A nanobody against a Legionella STAS-like protein

The target was a STAS-like domain-containing protein from Legionella, possibly a single domain of it: MTSFKINLKDMIASEPSRASAVNIRKEILNLLKVYDTVQLDLKNVNFTPSVADEIIGVLATELGAVIFKQKIHLINVSESQKALMSHVVARRLINSEKSFHKL

The starting nanobody, numbered sequentially along its chain, was: DVQLVESGGGLVQPGGSLRLSCAYSGSNFVLKSVDWYRQAPGKERELVAGIGIDFFGDADSTNYADSVKGRFTISRDSAKNTVYLQMNSLKPEDTAVYYCNARAFSGTRLYDYWGQGTQVTVSS

Backbone model:
């Protein structure tokens, strides 16, 4: 099992934006073409909700909840970051579910 | 898919206590919540207590029906994949079949799973 670690603080520009967040998410997806897992180190990263949504929320929708949890390992997560990440993941997956109503 | 097995039901006198267990198992799912519902004969199934589970697998919220607040406590032992309902100060009106409900993601979709239920009878 191969893994690649990203220090997310090193990838976030001095002025984080949704556009730069999209590029980070795309790089994570490219790394998953080569590695089995990607570790995202969140130490000292201050997310806006929109940046967190674009990196983590959208990523969860693209992979699906099971594969996202298997392949994306969030480490060094503060309690406030944990709450934010859980919120953006849940919101995205629930909204995606509305398109495919099941019993 | 998620399988749920309830246990711990039985006959108890008013004022007594019971502890219900809901063991969940399966593969390829991400658990979002585990709730207890109950249904008395001829009545609609009603929520009793619930526990929300965050993305990291930790309990992040609990809620209770007004009729059981202060008497019932929901808890989770994640190492045993089990959710408990501690029911204290039981009343005849608590008599019902108690069902465990899990909501879990499989892929990108959120599904409901139900156990078969366990009978609780509060009677002198």
């Amino acid at each position: 099992m191969t893994s690649f670690k990203i220090n997310l603080k090193d990838m976030i520009a001095s002025e984080p934006s949704r556009a730069s967040a999209v590029n980070i998410r795309k790089e994570i997806l490219n790394l998953l073409k080569v590695y089995d897992t990607v570790q995202l180190d969140l130490k000292n990263v201050n997310f806006t909700p929109s940046v967190a949504d674009e990196i983590i929320g959208v990523l969860a929708t693209e992979l699906g909840a099971v594969i996202f949890k298997q392949k994306i390992h969030l480490i060094n997560v503060s309690e406030s970051q944990k709450a934010l990440m859980s919120h953006v993941v849940a919101r995205r997956l629930i909204n995606s579910e509305k398109s495919f109503h099941k019993l | 898919d998620v399988q749920l097995v309830e246990s711990g039901g039985g006959l108890v006198q008013p004022g007594g206590s019971l502890r219900l267990s809901c063991a969940y198992s399966g593969s390829n799912f991400v658990l979002k919540s585990v709730d207890w519902y109950r249904q008395a004969p001829g009545k609609e199934r009603e929520l009793v207590a619930g526990i929300g589970i965050d993305f990291f697998g930790d309990a992040d919220s609990t809620n209770y029906a007004d009729s059981v607040k202060g008497r019932f406590t929901i808890s989770r032992d994640s190492a045993k994949n089990t959710v408990y309902l501690q029911m204290n100060s039981l009343k005849p009106e608590d008599t019902a079949v108690y069902y465990c409900n899990a909501r879990a993601f499989s892929g990108t979709r959120l599904y409901d799973y139900w156990g078969q239920g366990t009978q609780v009878t509060v009677s002198s």

All structures and binding effects here were computed, not measured, and may be mistaken.

The first trial swapped S to T at position 33, in the binder's CDR1 loop. The starting design could not be placed reliably on the target, so S33 had no known partners. Predicted binding was essentially unchanged, and the start remained the running best. Threonine's extra methyl group left the placement just as uncertain.

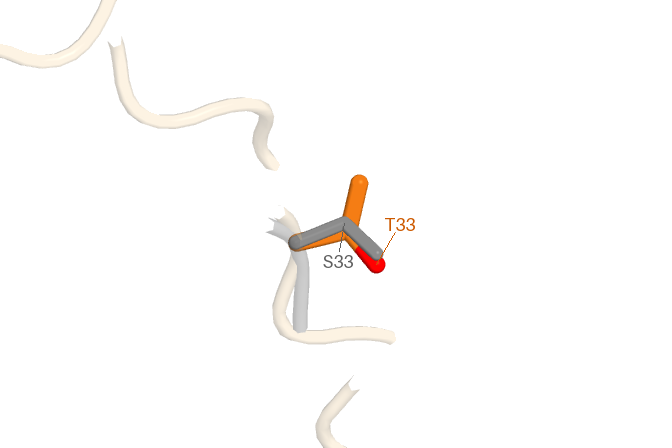
S to T at binder position 33, with the old side chain gray and the new one orange; target residues, blue in these close-ups, are too distant to appear. Each close-up shows one of several predicted models, with close polar atoms joined by dashes; the discussion ignores those that don't recur across predictions.

The second trial combined D to F at position 54 in CDR2 with S to R at position 106 in CDR3, again without known contacts. This variant was predicted to bind more weakly. It also lacked a dependable placement, leaving no structural explanation.

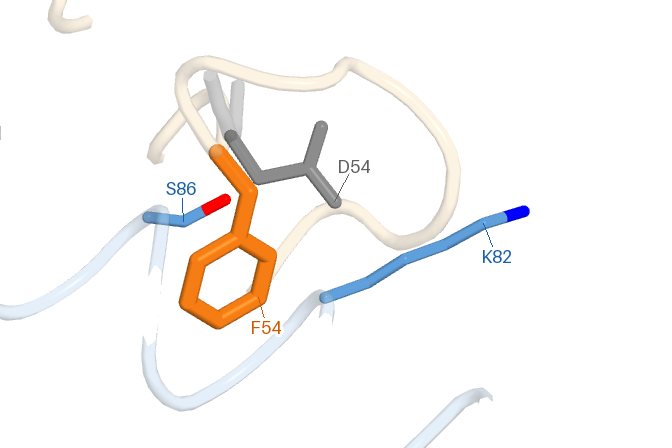
D to F at binder position 54, with target K82 and S86.

The third trial paired G to P at position 57 in CDR2 with S to R at position 106. Neither old residue had an established partner. The result was a poorer predicted binder, still unplaced. The arginine shared with the previous trial was a suspect, but it was never tested alone.

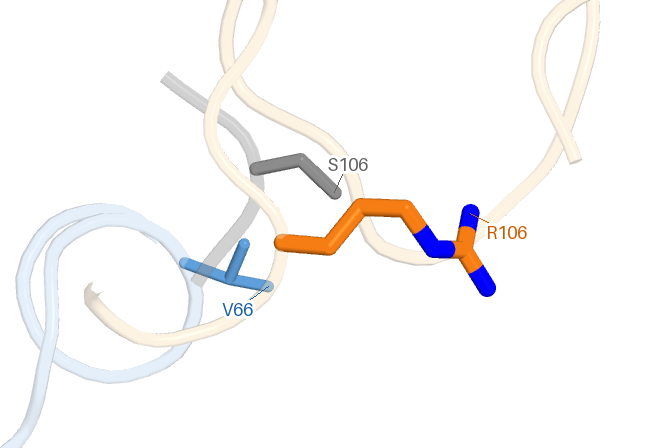
S to R at binder position 106, with target V66.

The fourth trial made F to I at position 55 in CDR2 and R to L at position 109 in CDR3, whose contacts were likewise unknown. Predicted binding stayed about level, and neither swap was kept. With no settled interface before or after, this said little about either position.

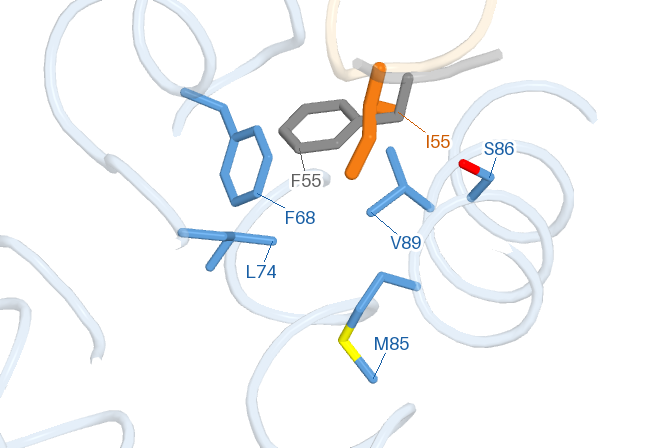
F to I at binder position 55, with target F68, L74, M85, S86 and V89.

The fifth trial changed K to Y at position 32 in CDR1 and D to L at position 54, both charged residues without known partners. The design was predicted to bind more tightly and became the running best. It now had a credible placement, with Y32 against target I94 and L54 against target S86. Shedding charges beside a largely nonpolar helix face probably helped, though the swaps' contributions could not be separated.

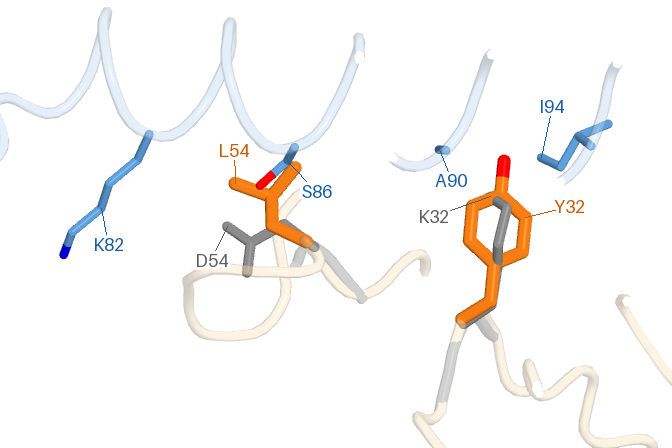
K to Y at binder position 32 and D to L at 54, with target K82, S86, A90 and I94.

The sixth trial swapped F to I at position 29 in CDR1 and F to L at position 56 in CDR2. F29 had only grazed target V66. F56 had nestled among target F68, L74, M85, S86 and V89, with a backbone hydrogen bond to S86. The pair was predicted to diminish binding sharply, and the placement became unreliable. Leucine may have underfilled that hydrophobic pocket, but the change at 29 could also have mattered.

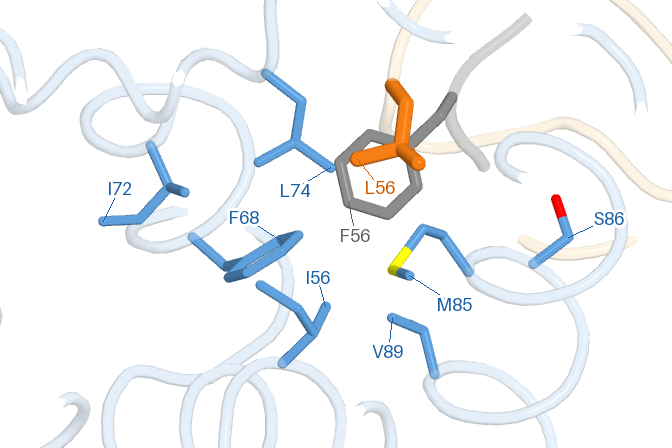
F to L at binder position 56, with target residues including F68, L74, M85 and V89.

The seventh trial made one swap, L to F at position 54, where leucine had rested on target S86. This was a much poorer predicted binder, with no trustworthy placement. Both side chains are hydrophobic, so shape was the likelier problem: a rigid ring may not fit so close to the helix.

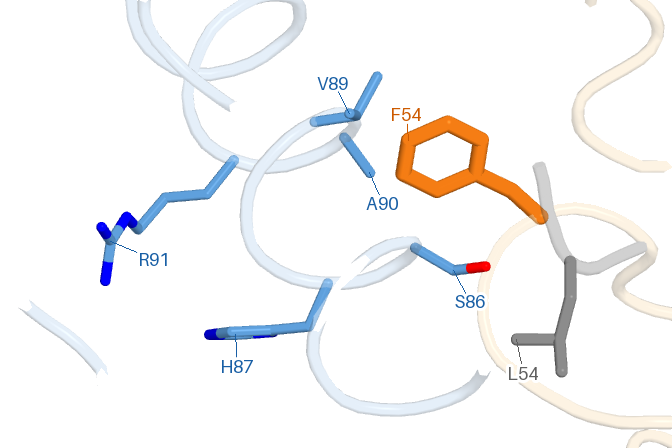
L to F at binder position 54, laid onto the earlier design's pose, with target S86, H87, V89, A90 and R91.

The eighth trial introduced Y to D at position 32 and F to D at position 55. Y32 had touched target I94. F55 had lain against target A65, F68, K69, S86 and V89, making backbone hydrogen bonds to K69 and S86. The variant was predicted to bind far more weakly and lost its defined position. Aspartate is costly to strip of water, and probably replaced the rings poorly on this greasy surface.

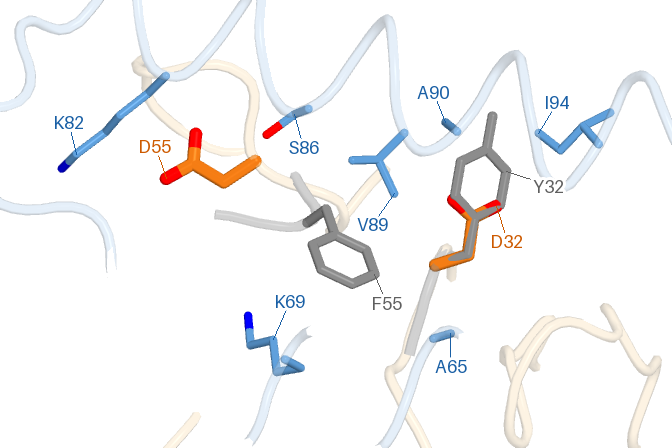
Y to D at binder position 32 and F to D at 55, laid onto the earlier design's pose, with target residues including K69, V89 and I94.

The ninth trial swapped F to L at position 55, the residue bridging target F68 and V89. Predicted binding fell steeply, and no firm placement survived. Hydrophobicity alone was evidently insufficient, and the site seemed to need the broad, flat ring. Isoleucine had probably looked harmless here earlier because that design had no settled interface to lose.

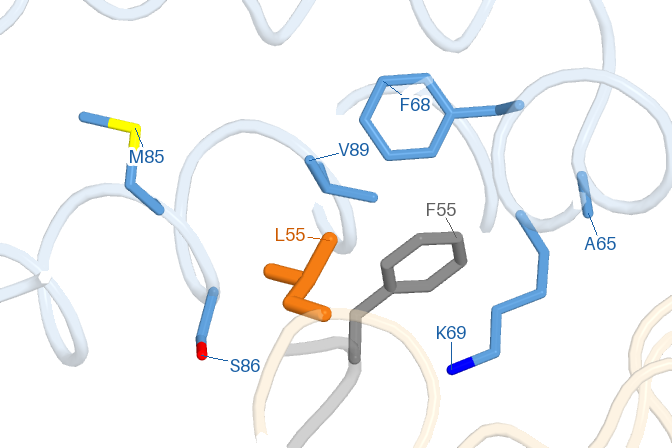
F to L at binder position 55, with target residues including F68, K69 and V89.

The tenth trial joined F to M at position 55 with S to Y at position 106. F55 had its pocket around target F68, whereas S106 had no lasting contact. Together they were predicted to diminish binding greatly. The binder could no longer be positioned, consistent with flexible methionine being a poor substitute for a ring, although the tyrosine may have contributed.

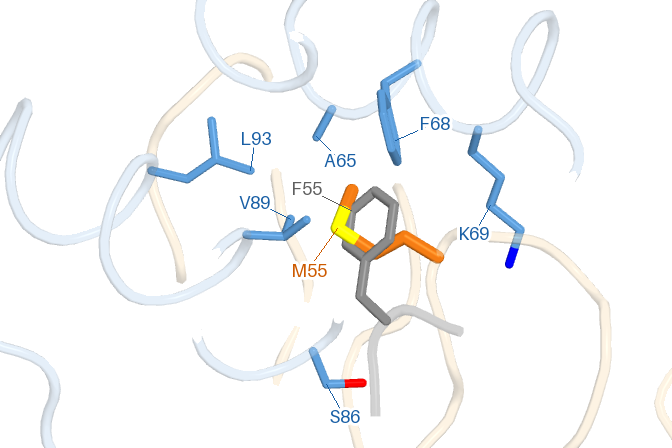
F to M at binder position 55, with target residues including F68, V89 and L93.

The eleventh trial combined L to F at position 54, beside target S86, with F to L at position 105 in CDR3. F105 had covered target A65, A90, L93 and I94. A far poorer predicted binder resulted, without a reliable placement. The swap at 54 had done similar damage alone, so the effect of leucine at 105 remained unknown.

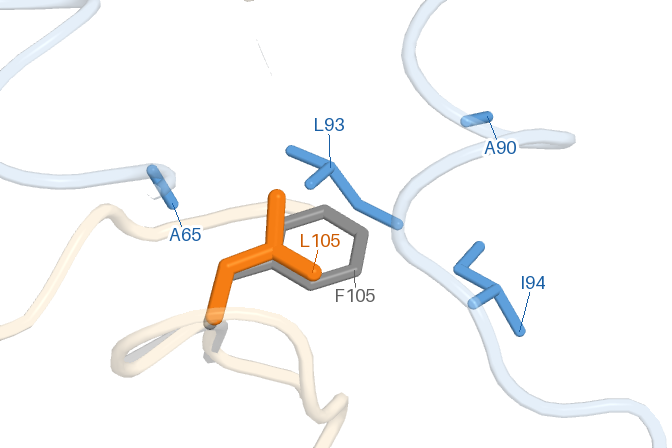
F to L at binder position 105, with target A65, A90, L93 and I94.

The twelfth trial made F to V at position 55, beside target F68 and V89, and S to W at position 106, which had no steady partner. The design was predicted to bind much more weakly, and its placement dissolved. Small valine probably left a gap, while tryptophan's role was unresolved.

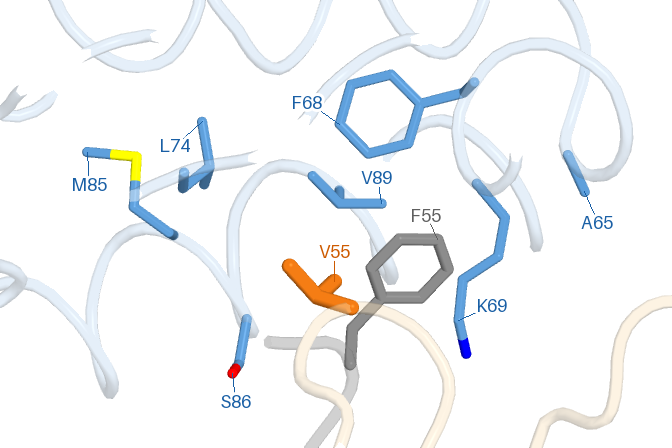
F to V at binder position 55, with target residues including F68, M85 and V89.

The thirteenth trial swapped D to G at position 58 in CDR2, where aspartate had made no persistent contact. This was predicted to boost binding greatly, giving a new running best. G58 merely brushed target E79 and K82, too little to explain the gain. Removing a negative charge near E79 may have helped, as may glycine's freedom to adopt unusual backbone angles.

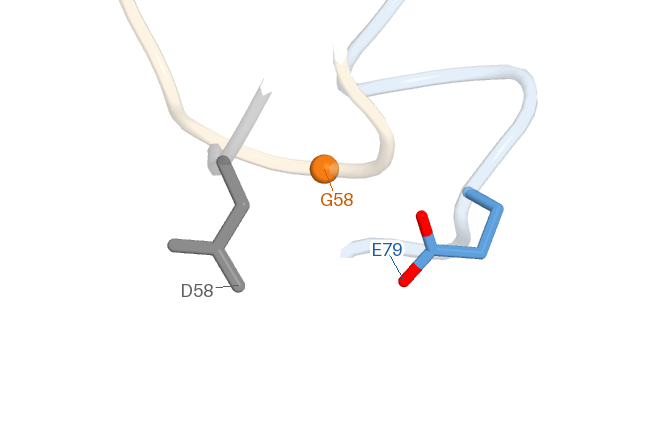
D to G at binder position 58, with the old binder laid onto the new pose and target E79 drawn.

The fourteenth trial changed G to S at position 58, near target E79 and K82. The variant was a much poorer predicted binder. S58 made no steady contact, and binder F56 lost its packing against target I56 and S86. Since serine is uncharged, charge removal alone seemed insufficient. Glycine's small size or flexibility probably let the loop seat F56 deeply.

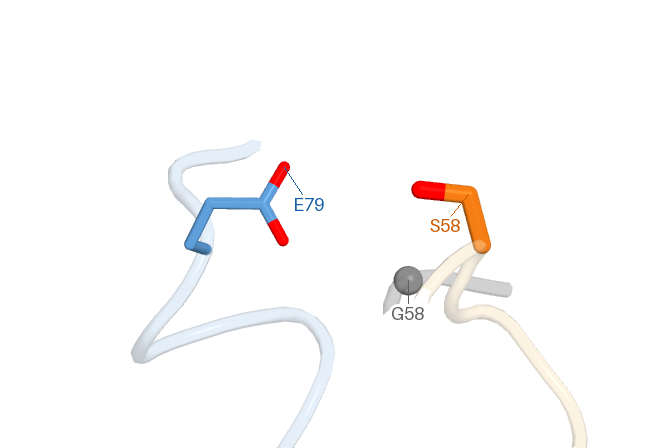
G to S at binder position 58, with target E79.

The fifteenth trial made two CDR3 swaps, F to M at position 105 and L to Q at position 110. F105 had covered target A65, A90, L93 and I94, and L110 had also leaned on I94. Predicted binding dropped heavily. The binder sat differently, with M105 against target A90, R91 and I94, and Q110 lacking a stable partner. Losing the ring, adding a polar amide, or both may have loosened the hydrophobic cluster around I94.

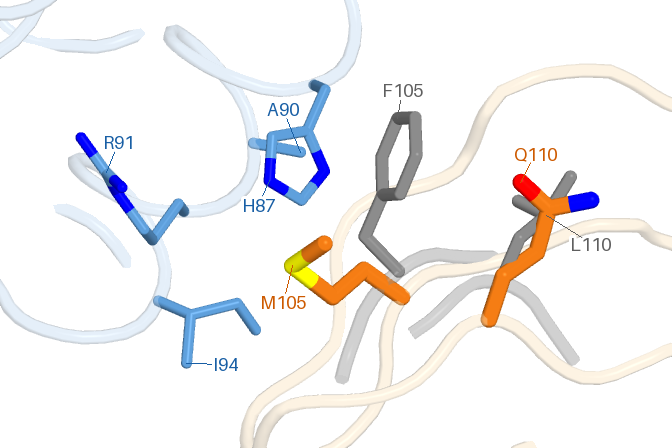
F to M at binder position 105 and L to Q at 110, with the old binder laid onto the new pose and target H87, A90, R91 and I94 drawn.

The sixteenth trial swapped R to S at position 109, where arginine had lightly touched target L93. It was predicted to bind more weakly. S109 skimmed target L93 and S96, so the contacts did not clearly explain the loss.

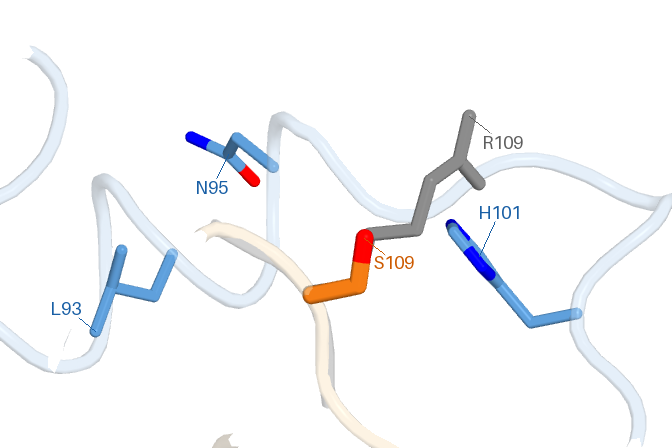
R to S at binder position 109, with target L93, N95 and H101.

The seventeenth trial combined N to D at position 28 in CDR1 with L to I at position 110. N28 had grazed target V66, and L110 had rested on target I94. This was a better predicted binder and became the running best. D28 still only grazed V66, while I110 kept the I94 contact and gained a backbone-to-backbone hydrogen bond with target F100. Isoleucine favors an extended backbone, which might have encouraged that pairing, but neither swap was tested alone.

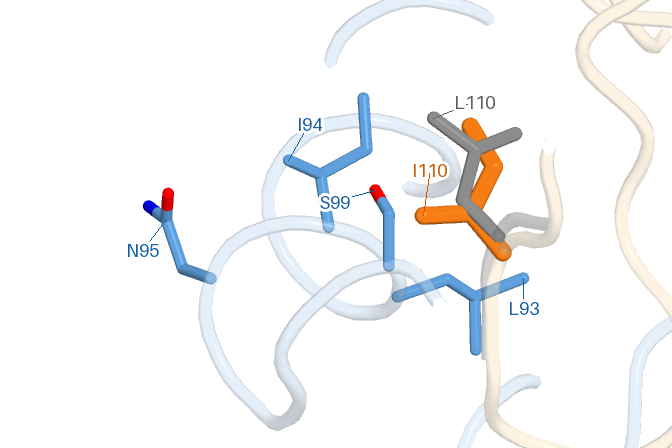
L to I at binder position 110, with target L93, I94, N95 and S99.

That design was the best overall, carrying D28, Y32, L54, G58 and I110. It was predicted to bind far more tightly than the start, with moderate confidence in its interface. Its sequence was: DVQLVESGGGLVQPGGSLRLSCAYSGSDFVLYSVDWYRQAPGKERELVAGIGILFFGGADSTNYADSVKGRFTISRDSAKNTVYLQMNSLKPEDTAVYYCNARAFSGTRIYDYWGQGTQVTVSS

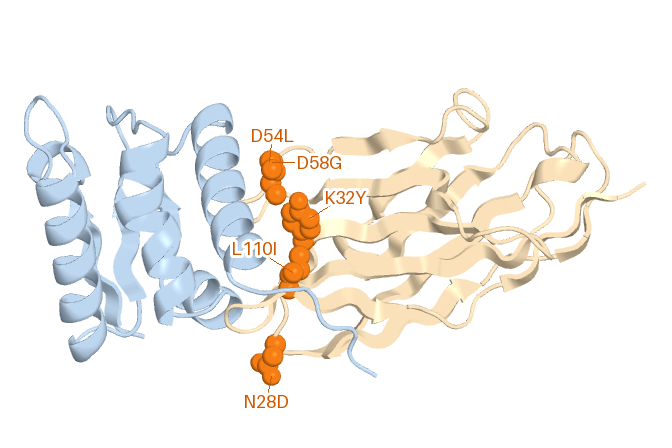
The final complex, with the target pale blue, the binder pale orange and side chains that differ from the start as orange spheres.

For this target, the predictions favored phenylalanines at binder positions 55 and 56, filling the hydrophobic site around target F68 and V89 while their backbone hydrogen-bonded to the target. The evidence was firmest at 55, since 56 was never changed alone. Their loop did best with leucine at 54 and glycine at 58.

Around target A90, L93 and I94, the predictions favored a nonpolar cluster of binder Y32, F105 and I110, though these preferences came from paired swaps. Arginine was preferred to serine at 109. In the final model, binder I110 and D112 paired backbones with target F100 and K102, R109 and Y111 lay against F100, and binder D1 formed a salt bridge with K102. Apart from 109 and 110, those positions went untested.

The predictions argued against replacing the ring at 55, placing a ring at 54, or putting even a small side chain at 58. More tentatively, they disfavored charged or strongly polar residues at 32 and 110, and no design with a bulky residue at 106 improved predicted binding.